# Nanobody substitutions against a Mesorhizobium monooxygenase

The target was an antibiotic biosynthesis monooxygenase from Mesorhizobium.

Target sequence: MSKINQTVNGGSVFRVDKFVVPAGAREEILAKVRTTHELLRLQHGFVQDFLLEQFSGPGEFNLVTIVEWESQAAVDNVVPIVKDAHER

Starting nanobody, numbered sequentially along the chain: QVQLQESGGGLVQAGGSLRLSCAASGRTVRNDTMGWYRQAPGKERELVATILAYDITYYADSVRGRFTIARDNAKNTVYLQMNSLNPEDTAVYYCNAILYDPNTGRPEDYWGQGTQVTVSS

All structures and outcomes described here were predicted by a structural model, and none was measured.

## 1. A53V

The A53V variant showed essentially unchanged predicted binding, and the starting design remained the template for the next candidate. In the binder's CDR2, alanine and valine both rested against the target's strand residues D17 and F19. The extra methyl groups seemed to fit, but reached no new partner.

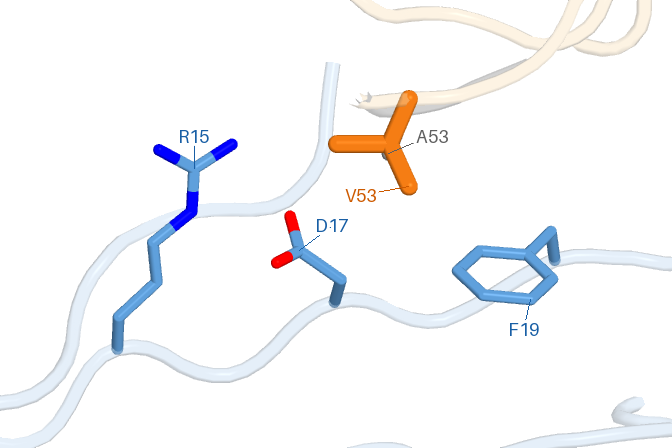
A53V beside target R15, D17 and F19, with the old side chain in gray, the new one in orange and target residues in blue. These views use one predicted model apiece and draw its polar contacts as dashes; the discussion ignores those that don't recur across predictions.

## 2. L52K+Y54R+I98V

Grafting L52K+Y54R+I98V onto the template greatly loosened its predicted grip, and the candidate was dropped. In the template, CDR2 residue L52 lay against target F19 and I29, while Y54 touched target R15, T36, L40 and V82. In CDR3, I98 met target V20.

The variant could not be placed reliably on the target. Putting positive charges into largely nonpolar surroundings, one of them beside target R15, was a plausible cause, although the loss could not be divided among the substitutions.

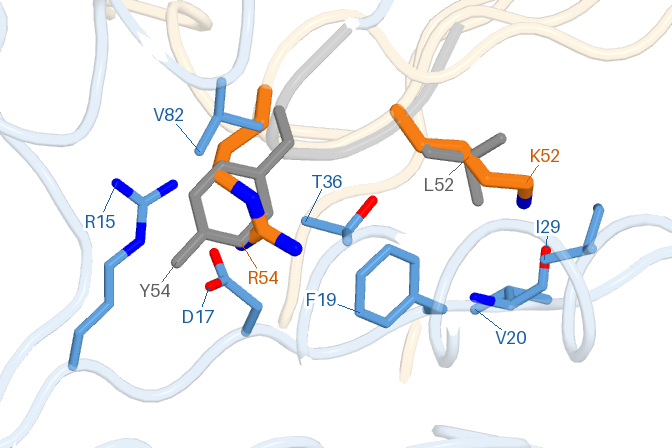
Y54R and L52K laid onto the earlier design's pose, with target R15, D17, F19, V20, I29, T36 and V82.

## 3. Y54T

Swapping in Y54T left the nanobody a far weaker predicted binder, so tyrosine stayed. Binder Y54 had hydrogen-bonded to target R15, made a backbone hydrogen bond with target H86 and leaned on the target's helical residues T36, L40 and V82. With threonine, no dependable binding arrangement emerged. Threonine retained a hydroxyl group but probably lacked the reach and surface area to replace the ring.

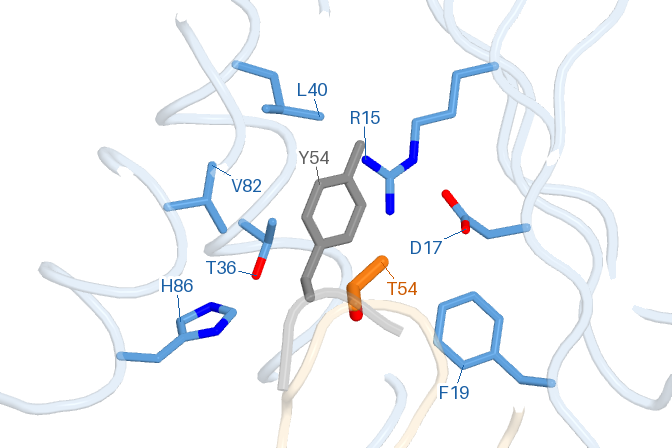
Y54T laid onto the earlier design's pose, among target R15, D17, F19, T36, L40, V82 and H86.

## 4. Y54W

The Y54W variant showed better predicted binding and became the template. Tryptophan kept the contacts with target R15, T36, L40 and V82 and the backbone hydrogen bond to H86, while extending to target V78 and V79. The hydrogen bond to target R15 gave way to one with D17, and binder D55 gained a salt bridge to target K83.

The larger indole probably filled this mostly hydrophobic pocket more completely, with its NH group suited to the nearby carboxylate.

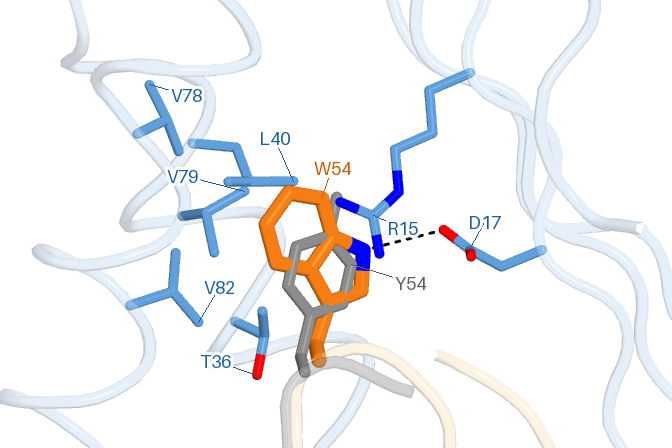
Y54W among target R15, D17, T36, L40, V78, V79 and V82.

## 5. Y58D

Grafting Y58D onto the template sharply weakened its modelled hold, and the substitution was discarded. In CDR2, Y58 had lain along A25, E28 and I29 of a target helix, whereas the variant had no reliable placement. Aspartate removed a broad aromatic face and would have brought negative charge close to target E28. Either change could have contributed.

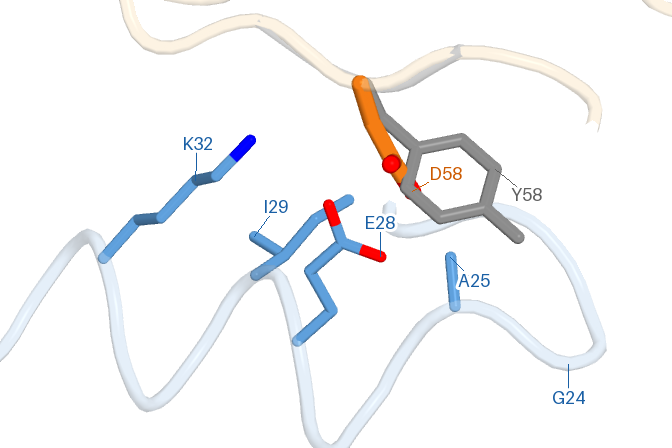
Y58D laid onto the earlier design's pose, beside target G24, A25, E28, I29 and K32.

## 6. W54F

Swapping in W54F made the nanobody a much weaker predicted binder, and tryptophan was retained. The binder shifted on the target, with F54 meeting target S2, D17 and F19 instead of the helical pocket wall. Binder T33 and I56 picked up contacts, but binder L47 lost target P22, A53 lost target D17, and D55 lost its salt bridge to target K83.

Unlike tyrosine and tryptophan, phenylalanine has no side-chain hydrogen-bond donor. The result suggested that the pocket needed a polar anchor as well as a ring.

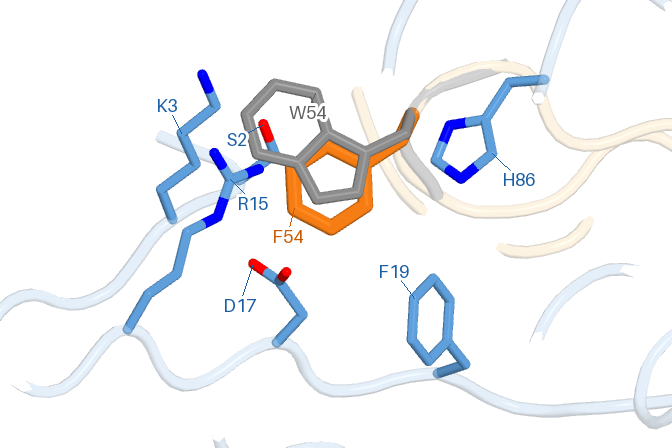
W54F with the old binder laid onto the new pose, near target S2, K3, R15, D17, F19 and H86.

## 7. L52F

The L52F variant showed improved binding in the model and was carried forward. Like leucine, phenylalanine sat against target F19 and I29, but it also reached target V21. Its broader face probably covered this nonpolar patch better, enough to outweigh the lost contact between binder I56 and target H86.

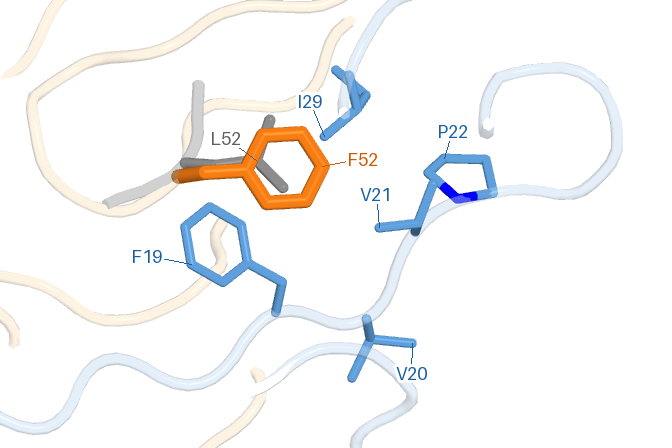
L52F beside target F19, V20, V21, P22 and I29.

## 8. W54P

Introducing W54P into the template severely loosened its predicted grip, and the candidate was set aside. Binder W54 had spanned the pocket from target R15 and D17 to the helical residues T36, L40, V78, V79 and V82. No trustworthy complex was obtained with proline. Its small ring could supply neither the indole's bulk nor its hydrogen bond, and its constrained backbone may also have distorted CDR2.

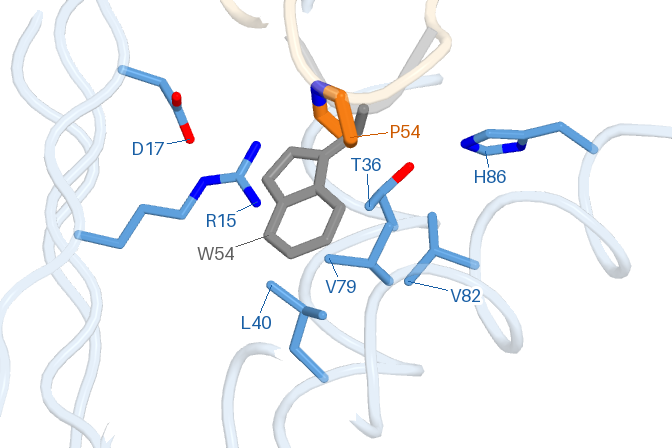
W54P laid onto the earlier design's pose, among target R15, D17, T36, L40, V79, V82 and H86.

## 9. Y100E

Swapping in Y100E produced a stronger predicted binder, which became the template. In CDR3, tyrosine had touched only the target's loop residue F61. Glutamate preserved that contact and also lay against target K18, forming a salt bridge with it. The gain probably came from pairing with a positive charge that tyrosine had left unused.

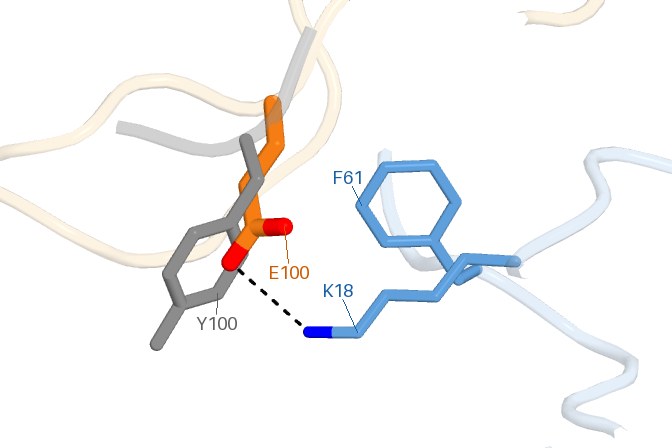
Y100E beside target K18 and F61.

## 10. F52Y+R106Y+P107I

The F52Y+R106Y+P107I variant showed poorer predicted binding and was not kept. In the template, binder F52 touched target F19, V21, P22 and I29. Tyrosine retained F19 and I29 and added a hydrogen bond to the backbone of target V20.

In CDR3, R106Y gave up a salt bridge to target E60 and found no stable partner. P107I exchanged contacts with target V20, G59, E60 and F61 for a glancing one with K18. Binder E100 also lost its close fit against target K18 and F61, and binder L47 left target P22. A weaker hold on the target's G59–F61 loop was a likely cause, but no substitution was tested separately.

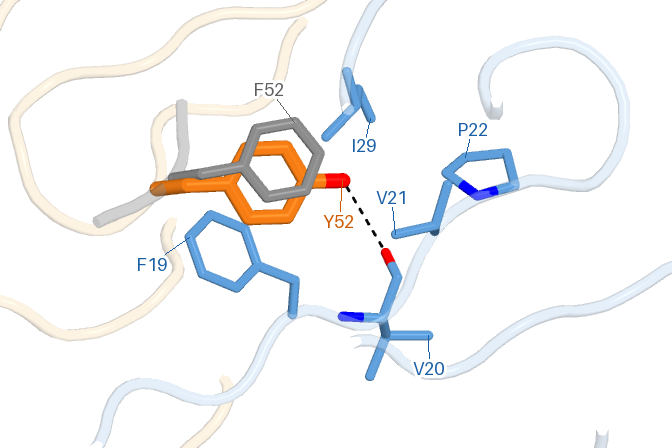
F52Y beside target F19, V20, V21, P22 and I29.

## 11. V29I+T33Q+P107A

Grafting V29I+T33Q+P107A onto the template improved its predicted grip, and all three were carried forward. Binder position 29, in CDR1, had no lasting target contact before or after. Binder T33 had only grazed target K18, F19 and V20, whereas the longer Q33 rested on V20 and hydrogen-bonded to its backbone.

In CDR3, A107 gave up proline's contacts with target V20 and G59, but kept E60 and F61 and added a backbone hydrogen bond to E60. Replacing proline frees a backbone NH, which may have allowed that bond. Binder I98 gained target F61, while F52 lost target V21 and P22 and A53 lost target F19. The new hydrogen bonds plausibly helped, though the credit belonged to the set as a whole.

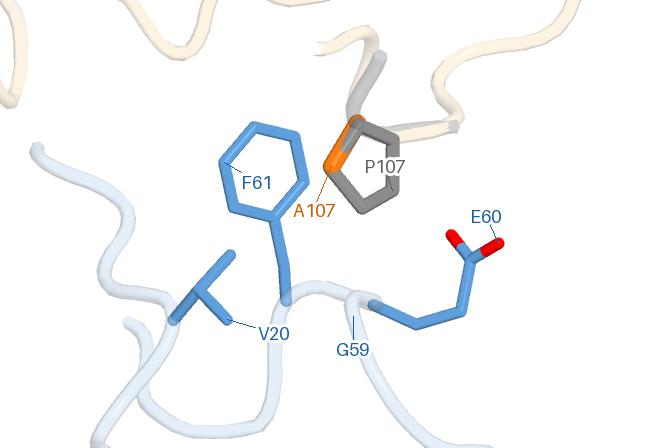
P107A beside target V20, G59, E60 and F61.

## 12. E100D

Swapping in E100D left a far weaker predicted binder, so glutamate stayed. Binder E100 had formed a salt bridge with target K18 and touched F61. In the variant the binder moved, D100 ended up near the similarly charged target D17, and binder A107 no longer nestled against target E60. Aspartate is one methylene shorter, which suggested that an acid here helped only if it could reach the lysine.

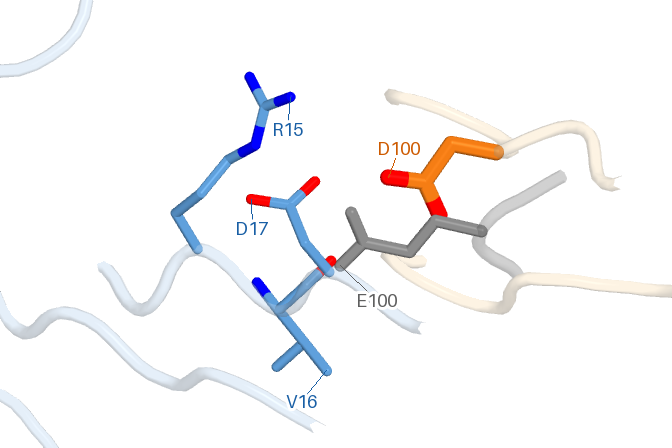
E100D with the old binder laid onto the new pose, near target R15, V16 and D17.

## 13. N31D

The N31D variant showed about the same predicted binding, and the template kept asparagine. In CDR1, N31 had hydrogen-bonded to target R15. Aspartate formed salt bridges with target R15 and K83 but also sat near the negative target D17. Elsewhere, binder D55 settled against target K83, while binder R71 came close to that same positive residue. Attraction and repulsion may have roughly cancelled on this patch of mixed charge.

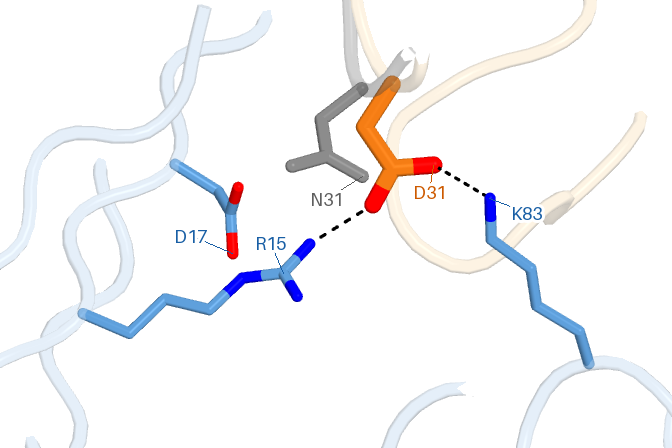
N31D beside target R15, D17 and K83.

## 14. Q33Y

Adding Q33Y to the template loosened its modelled grip, and the substitution was dropped. Tyrosine still touched target V20 but lacked glutamine's hydrogen bond to its backbone. Binder A53 regained target F19, yet CDR3 suffered: I98 lost target F61, R106 fitted less closely against target E60, and A107 lost its backbone hydrogen bond to that residue. The rigid ring probably could not position its hydroxyl as glutamine had positioned its amide.

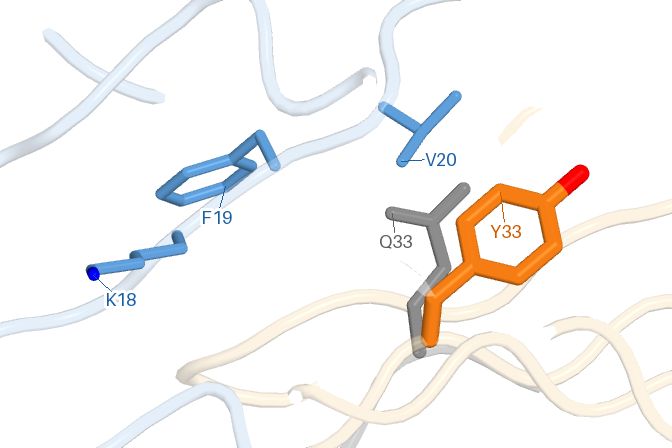
Q33Y beside target K18, F19 and V20.

## 15. Q33L

Swapping in Q33L gave a weaker predicted binder, and glutamine was again retained. Leucine lay against target F19 and V20, but its side chain could not hydrogen-bond to the V20 backbone. With no other contacts changing, this pointed to the hydrogen bond being worth more here than added nonpolar contact.

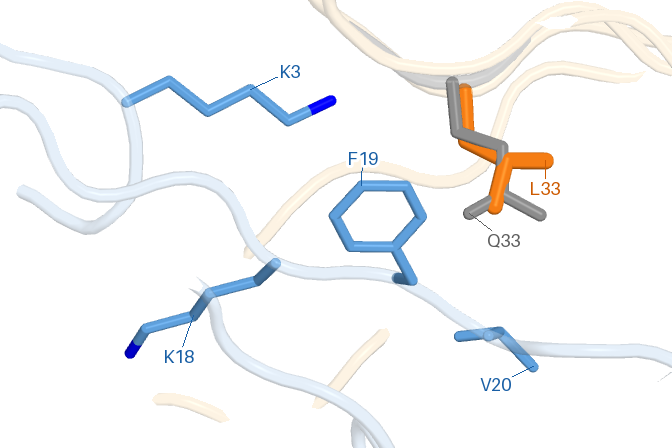
Q33L beside target K3, K18, F19 and V20.

## 16. Y58E

The Y58E variant showed much poorer predicted binding and was discarded. Where tyrosine had covered target A25, E28 and I29, glutamate only brushed target P22 in a displaced complex. Binder N31 and Q33 lost their hydrogen bonds to target R15 and V20, and binder L47 left target P22.

Binder R30 gained a salt bridge to target E87 but approached the positive K83, and binder D32 hydrogen-bonded to the backbone of target M1. As with Y58D, an acid appeared to be a poor replacement for a ring beside target E28.

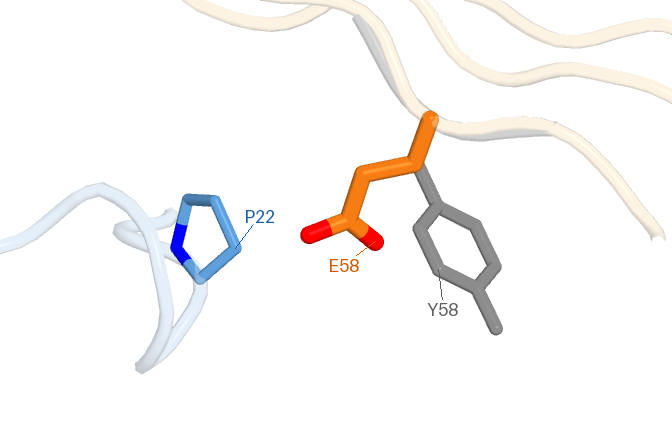
Y58E with the old binder laid onto the new pose, near target P22.

## 17. N31E+I56Q+T57G

Grafting N31E+I56Q+T57G onto the template greatly weakened its predicted hold, so the template stood. Binder E31 replaced a hydrogen bond to target R15 with salt bridges to R15 and K83. In CDR2, Q56 kept target K32 but traded the nonpolar V33 for contact and a hydrogen bond with H86. Binder G57 preserved the backbone hydrogen bond to target K32.

Binder D32 and D55 gained contacts with target M1 and K83 respectively, while A107 lost its backbone hydrogen bond to target E60. The contacts did not readily explain so large a drop. Reduced hydrophobic contact or a more flexible CDR2 may have contributed, but neither was isolated.

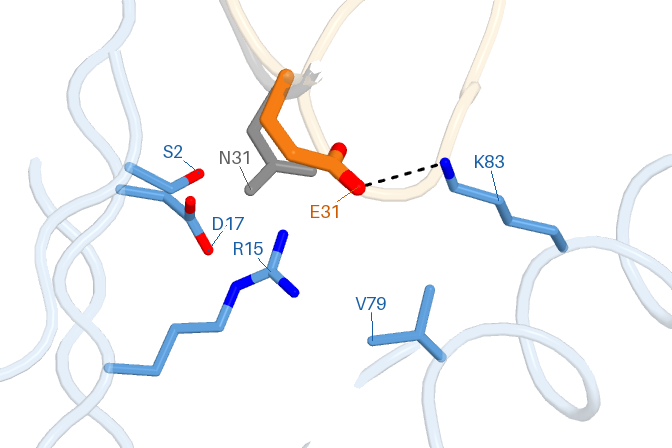
N31E beside target S2, R15, D17, V79 and K83.

## Final design

The best design was candidate 11, which carried V29I+T33Q+L52F+Y54W+Y100E+P107A relative to the start. It was predicted to bind far better than the starting nanobody, and its interface was modelled with confidence.

Final sequence: QVQLQESGGGLVQAGGSLRLSCAASGRTIRNDQMGWYRQAPGKERELVATIFAWDITYYADSVRGRFTIARDNAKNTVYLQMNSLNPEDTAVYYCNAILEDPNTGRAEDYWGQGTQVTVSS

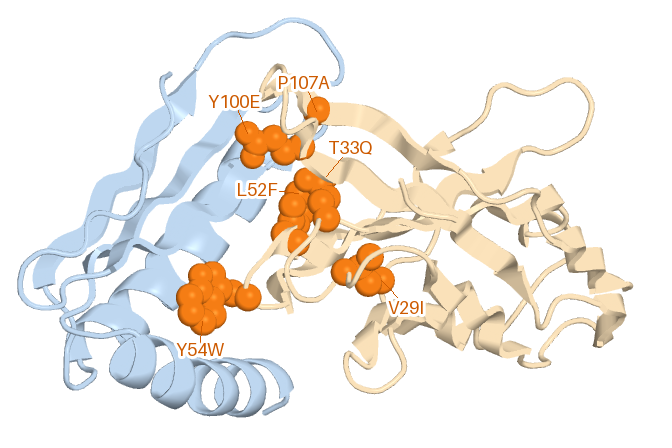
The whole final complex, with the target in pale blue, the binder in pale orange and side chains that differ from the start as orange spheres.

## What the predictions favored

The predictions favored an aromatic CDR2 at the core of the interface. Binder position 54 called for a large ring with a hydrogen-bond donor, and tryptophan did best, linking target D17 to the hydrophobic pocket wall. Phenylalanine suited position 52, against target F19 and I29, and tyrosine suited position 58, along the target's A25–I29 helix. Position 53 accepted alanine or valine.

Around that core, the predictions favored polar groups with sufficient reach: glutamine at binder position 33 for the target's V20 backbone, and glutamate at 100 for target K18. Binder R106 and A107 held the target's loop at E60, although both positions were varied only in combinations.

The changes to avoid, according to the model, were a small or donor-free side chain at binder position 54, an acid at 58, the shorter aspartate at 100, and leucine or tyrosine at 33. Combinations that put positive charges at 52 and 54, or glutamine and glycine at 56 and 57, also fared badly. Extra salt bridges from position 31 brought no predicted gain, so charge was best placed where it could reach a partner without meeting a like charge.